Q: The target is the bacterial co-chaperonin GroES: MKFSPLHDRILVKPVDAETKTKGGIIIPDTAQEKPMQADVVAVGKGRRLEDGRLVPIGVKVGDRILYGKWSGTEVKLAGVDHVILKEEDLFGVVG

The starting binder is: GLRNVEFRRRGDIVTLSGELVDDDGEVIEFRKTQPMALSIPDREALRRLAAEYAADVRKADIEYDGDTARFDMRMRSADIARLRAALGIEQ

Modelled complex:
């Protein structure tokens, strides 16, 4: 794979929430941010502070994470759907 | 350059999608969806979304069909590199 995320960016592969155990139906549209799940494929080196220190990204390849529906940019790499997120877009790690 | 770029607005949600084609012919399909207040006109919303990817659509001849605009846009190699960086993609 020729993709390497910059700085605090994280490449993830979305998990199809509609095929998960919860039935996957569309919740009535009273909120615009619905959590999405994805598996981490690649991580950037981290955020560089003004004094030069590097703050590593708090997740690693293979983690399953939650993120906001409106976060990130969807991209298709070699025919496979991915999302590029910033670390700040993550809600947390699952499991 | 950019090919098959599409801007759509559905209520207070806007989407910009398309294909980034590099000099080697490699294609990266992208899609960005985000909230955008109805008070912001479609042309300004498109400009804001495109600017996040270092694409200056003010010079493009874009026609809107209702809530949708579709266009192609030629880009210099330096602008393509800037767009890749904005998407977080490095070769």
């Amino acid at each position: 794979m020729k993709f390497s995320p910059l700085h605090d960016r994280i490449l993830v592969k979305p998990v199809d929430a509609e095929t998960k155990t919860k039935g996957g139906i569309i919740i009535p549209d009273t909120a615009q941010e619905k959590p999405m799940q994805a598996d981490v494929v690649a991580v950037g080196k981290g955020r560089r502070l003004e004094d030069g220190r590097l703050v590593p990204i708090g997740v690693k390849v293979g983690d399953r994470i939650l993120y906001g529906k409106w976060s990130g940019t969807e991209v298709k790499l070699a025919g496979v759907d991915h999302v590029i997120l910033k670390e700040e877009d993550l809600f947390g790690v699952v499991g | 350059g950019l090919r098959n770029v599409e801007f759509r607005r559905r209520g207070d949600i806007v989407t910009l999608s398309g294909e980034l084609v590099d000099d080697d012919g490699e294609v990266i399909e992208f899609r960005k969806t985000q909230p955008m207040a109805l008070s912001i006109p479609d042309r300004e919303a498109l400009r804001r979304l495109a600017a996040e990817y270092a694409a200056d659509v003010r010079k493009a001849d874009i026609e809107y069909d209702g809530d949708t605009a579709r266009f192609d846009m030629r880009m210099r190699s330096a602008d393509i590199a800037r767009l890749r960086a904005a998407l977080g993609i490095e070769q």

A: All structures and binding outcomes here come from computation, and none is measured.

Q: The first step combines R31Y, K32Y and I89R. Binder Arg31 has a backbone hydrogen bond and a salt bridge with target Glu74, Lys32 bonds to target Gly72's backbone, and Ile89 rests against target Phe3 and Ile84. What happens?

A: The variant ranks lower, so the start remains the working design. No reliable pose emerges. Losing the salt bridge or putting a charge among hydrophobic residues could each be responsible.

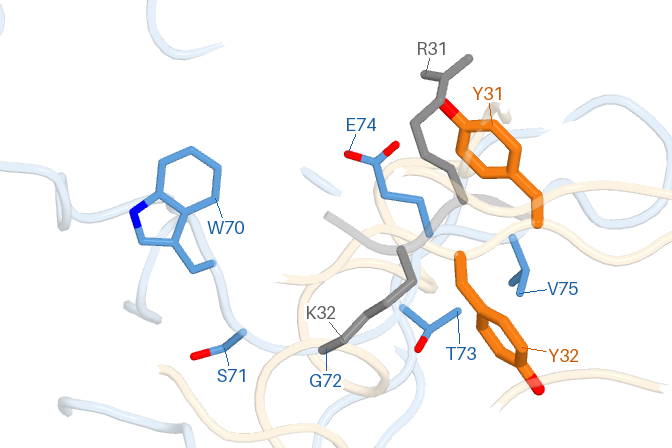
R31Y and K32Y overlaid on the earlier pose near target Trp70 to Val75, with old side chains gray, new ones orange and target residues blue. Throughout, dashed lines are the polar contacts of just the one model drawn; the text counts only contacts that most of the models share.

Q: What about E26Q, A55I and A85V? Binder Glu26 and Ala55 have no steady contacts, while Ala85, in the second helix, grazes target Leu6.

A: Computed binding goes up sharply, and this becomes the working design. Gln26 meets target Met1, Val85 packs against target Leu6, and binder Leu87's backbone gains a hydrogen bond to target Arg9. Valine plausibly covers the leucine better, though no mutation can be credited alone.

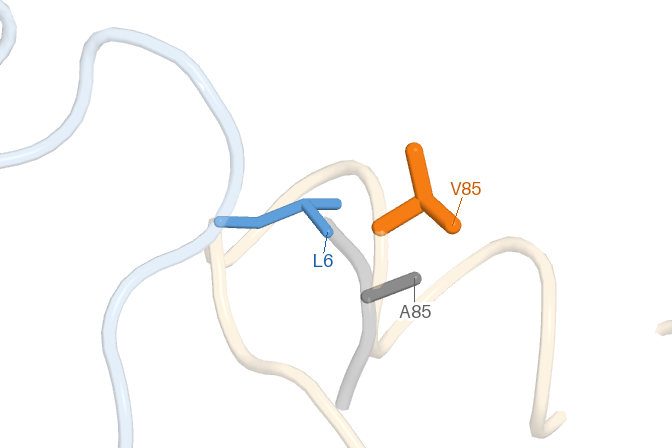
A85V beside target Leu6.

Q: And R31K with P35L? Both lie in the binder's fourth strand, where Arg31 pairs with target Glu74 and Pro35 sits against target Trp70.

A: The variant is predicted to bind much more weakly and has no dependable pose. Lysine keeps the charge, so arginine's shape, proline's ring or both probably matter.

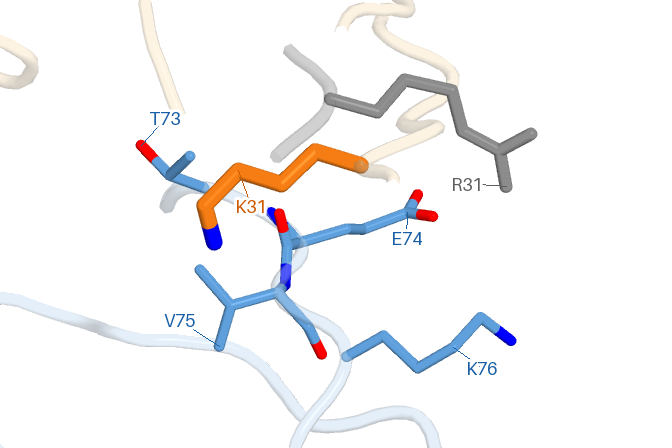
R31K overlaid on the earlier pose near target Thr73 to Lys76.

Q: Next come Q26F, E29N and A86S. Binder Gln26 touches target Met1, Glu29 lies against target Lys76 and bonds to its backbone, and Ala86 brushes target Arg9.

A: The modelled interaction gets weaker. Asn29 keeps the backbone bond but loses the packing, Phe26 finds no steady partner, and binder Val85 stops packing against target Leu6. Removing a negative charge beside the lysine may contribute.

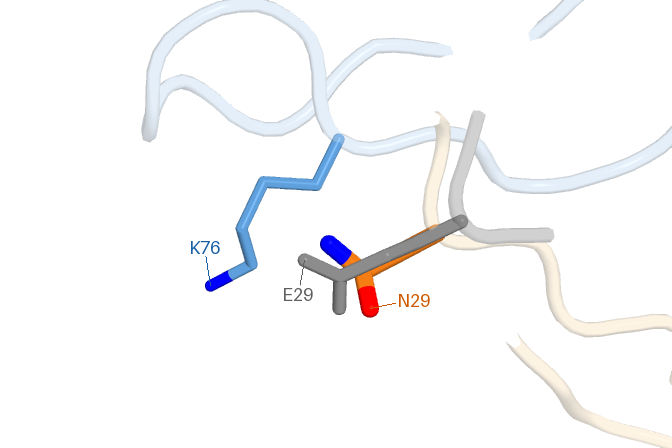
E29N beside target Lys76.

Q: How do L83V and E90Q fare? Binder Leu83 has no steady contact. Glu90, in the tail, pairs backbones with target Ser4 and leans on that residue and Leu6.

A: The pair ranks higher and is carried forward. Gln90 retains the backbone bond and Leu6 contact, Val83 has no steady partner, and binder Ile28 now reaches target Phe3. A neutral side chain may suit the tail, or the helix may settle differently.

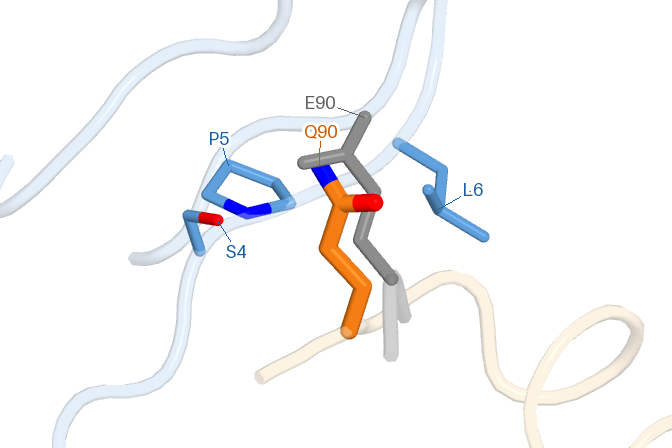
E90Q beside target Ser4, Pro5 and Leu6.

Q: What does Q26E do, restoring glutamate where binder Gln26 touches target Met1?

A: Computed binding is essentially unchanged, and Gln26 stays. Glu26 only skims target Lys2 and Phe3. The Met1 contact therefore looks dispensable, suggesting that the second step owes more to A55I or A85V.

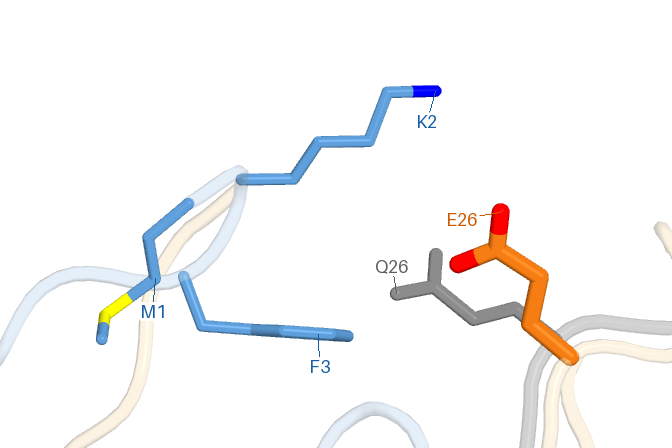
Q26E beside target Met1, Lys2 and Phe3.

Q: And R84L? Arg84, in the binder's second helix, has no steady target contact.

A: This is predicted to bind more tightly and becomes the working design. Leu84 only grazes target Phe3, so contacts explain little. An uncharged, hydrophobic side chain may be more comfortable near that ring.

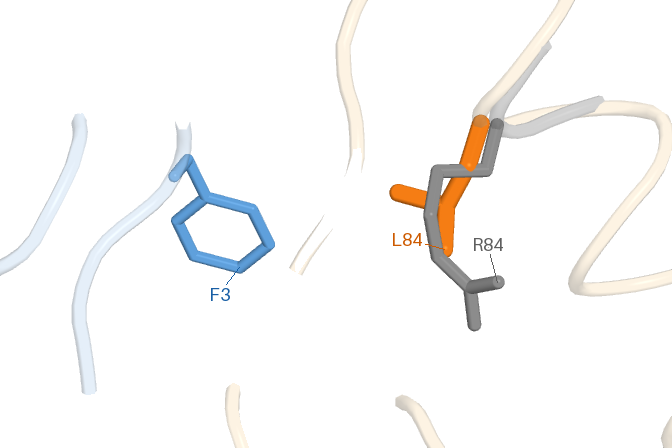
R84L beside target Phe3.

Q: Now take A86I and Q90E. Binder Ala86 brushes target Arg9, while Gln90 bonds to target Ser4's backbone and touches target Leu6.

A: Computed binding goes down sharply. Both positions keep their contacts, which leaves the drop unexplained. A preference for neutral Gln90 would fit the earlier E90Q step, but isoleucine's bulk could also be responsible.

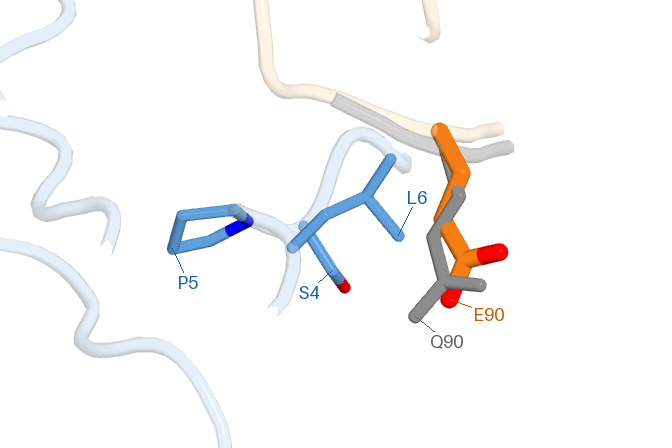
Q90E beside target Ser4, Pro5 and Leu6.

Q: What of Q26Y with F30Y? Binder Gln26 meets target Met1, and Phe30 lightly touches target Thr73, Glu74 and Val75.

A: The variant ranks far lower and cannot be placed reliably. The hydroxyl added at position 30 might disturb the neighboring strands, although a ring at 26 is also suspect.

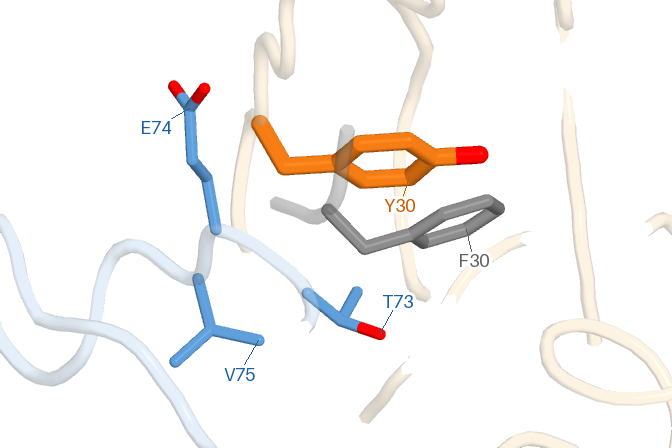
F30Y overlaid on the earlier pose near target Thr73, Glu74 and Val75.

Q: And Q34Y, where binder Gln34 just reaches target Trp70?

A: It ranks about level, so Gln34 stays. Tyr34 makes no lasting contact, suggesting that this position contributes little despite the nearby tryptophan.

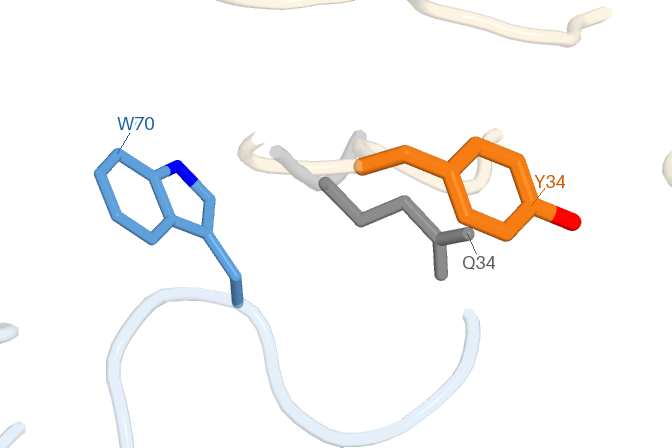
Q34Y near target Trp70.

Q: The next step joins P35F, I89H and Q90M. Binder Pro35 rests on target Trp70, Ile89 on target Phe3, Ser4 and Ile84, and Gln90 engages target Ser4 and Leu6.

A: The modelled interaction gets much weaker, with no trustworthy pose. Histidine may be too polar for isoleucine's largely hydrophobic site, and phenylalanine may crowd the tryptophan, but the three effects cannot be separated.

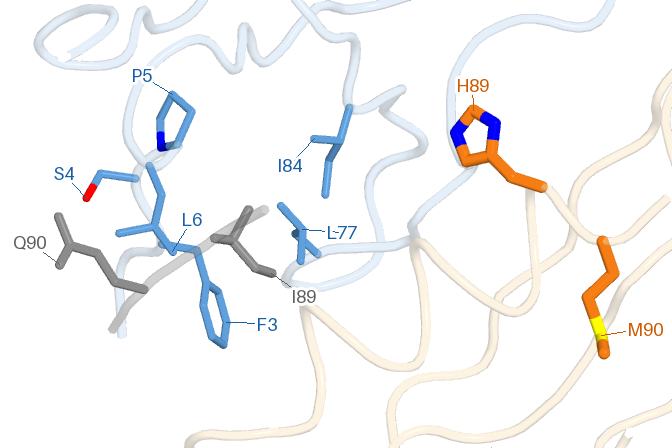
I89H and Q90M overlaid on the earlier pose near target Phe3, Ser4, Leu6 and Ile84.

Q: What about R31Q alone? In the working design, Arg31 lies against target Glu74 and pairs with its backbone.

A: It is predicted to bind far more weakly. Gln31 keeps the backbone pairing and even adds a hydrogen bond to Glu74, but loses the packing. Arginine's length and positive charge probably suit this acidic neighbor, although the working design no longer shows the original salt bridge.

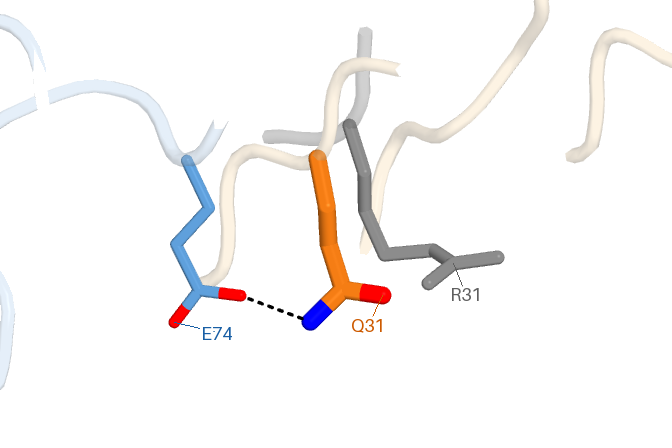
R31Q beside target Glu74.

Q: And Q90W? Binder Gln90 pairs backbones with target Ser4 and leans on target Leu6.

A: Computed binding goes down steeply, and no convincing pose remains. The large ring probably cannot fit while the tail stays close enough for backbone hydrogen bonding.

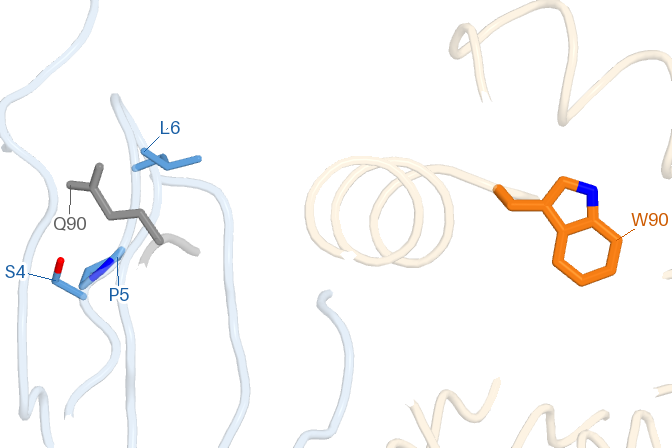
Q90W overlaid on the earlier pose near target Ser4, Pro5 and Leu6.

Q: How about Q26V, I28A and Q91I? Binder Gln26 touches target Met1, Ile28 nestles among target Phe3, Val75 and Leu77, and Gln91 meets the same Phe3.

A: This ranks far lower, and its placement is uncertain. Alanine is likely too short to fill isoleucine's hydrophobic site, though the other mutations may share the blame.

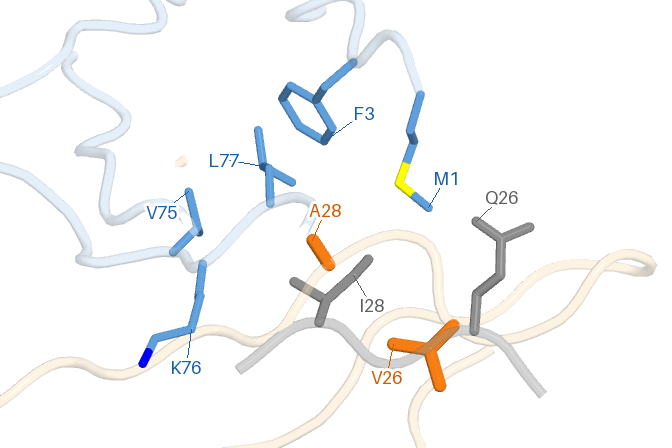
I28A and Q26V near target Met1, Phe3, Val75 and Leu77.

Q: Then there are I28T, E29R and R31P. Binder Ile28 occupies that hydrophobic site, while Glu29 and Arg31 pair backbones with target Lys76 and Glu74, respectively.

A: The modelled interaction becomes far weaker, without a reliable pose. Each mutation offers a possible cause: threonine adds polarity, arginine faces a lysine, and proline lacks the backbone NH used in strand pairing.

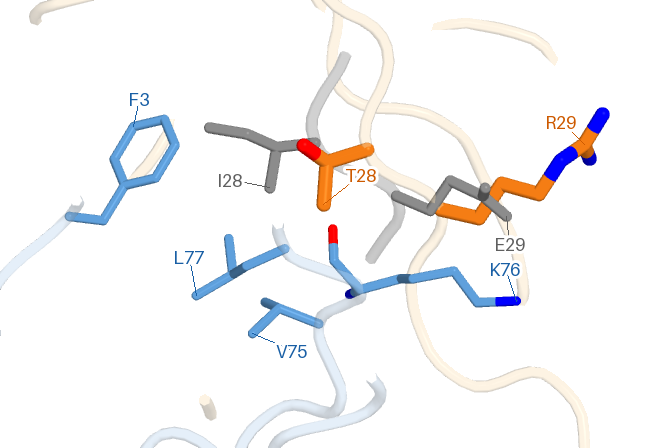
I28T and E29R overlaid on the earlier pose near target Phe3, Val75, Lys76 and Leu77.

Q: What does E29R do by itself, given that binder Glu29 lies alongside target Lys76?

A: Computed binding goes down sharply, so this mutation alone is enough for a large loss. There is no dependable pose to inspect, but repulsion from the lysine is a reasonable inference. It fits the milder loss in the step containing neutral Asn29.

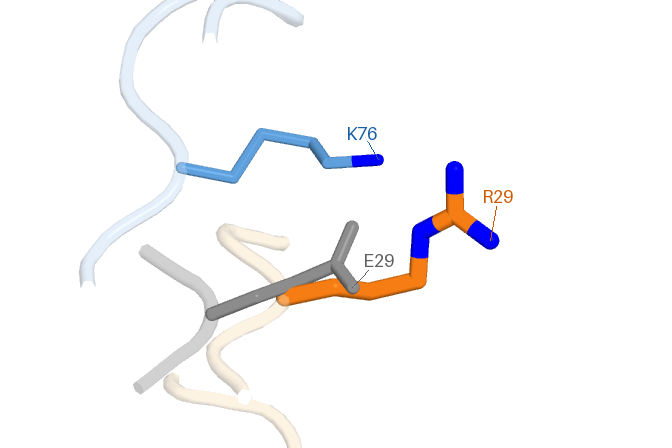
E29R overlaid on the earlier pose near target Lys76.

Q: And R31H with G88L? Binder Arg31 pairs with and rests against target Glu74, while Gly88 shares a backbone hydrogen bond with target Leu6.

A: The variant ranks much lower and has no settled pose. Histidine is shorter than arginine and mostly neutral, and leucine may prevent a backbone shape that glycine allows. Either could account for the loss.

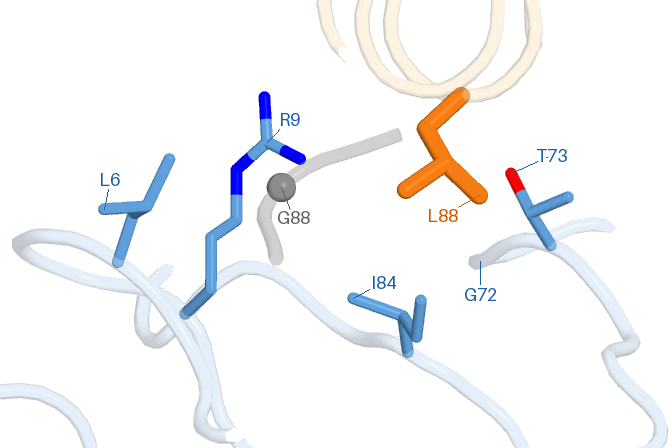
G88L overlaid on the earlier pose near target Leu6, Arg9, Gly72, Thr73 and Ile84.

Q: Which design ranks highest overall?

A: The working design reached with R84L, which also carries E26Q, A55I, L83V, A85V and E90Q. It has a confidently modelled interface and is predicted to bind far more tightly than the start.

Its sequence is: GLRNVEFRRRGDIVTLSGELVDDDGQVIEFRKTQPMALSIPDREALRRLAAEYAIDVRKADIEYDGDTARFDMRMRSADIARVLVALGIQQ

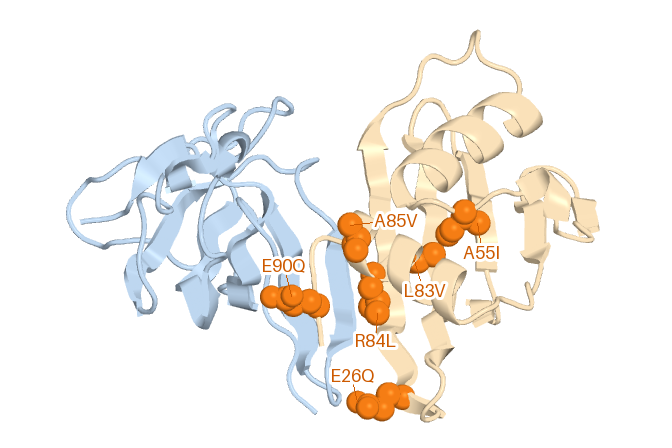
The final complex, with the target pale blue, the binder pale orange and side chains that differ from the start as orange spheres.

Q: What does this target want from a binder?

A: The predictions favor backbone pairing along two stretches. In the binder's fourth strand, acidic Glu29 faces target Lys76 and long, basic Arg31 faces target Glu74, each preference supported by a single mutation. Hydrophobic Ile28 covers target Phe3, Val75 and Leu77, though its evidence comes from combined mutations. Binder Ile13, Thr33 and Pro35 gather around target Trp70, and binder Tyr53 hydrogen bonds to target Thr73, but none is tested alone.

In the binder's tail, Gly88 and Gln90 pair with target Leu6 and Ser4, while Ile89 covers target Phe3 and Ile84. Here the predictions appear to favor glycine at 88, a hydrophobic side chain at 89 and a slim, neutral one at 90, with nonpolar residues at 84 and 85 nearby.

They argue against arginine at binder position 29, glutamine at 31 and tryptophan at 90. Less certainly, they disfavor other replacements for Arg31, shrinking Ile28, making position 89 polar, and enlarging Pro35 or Gly88.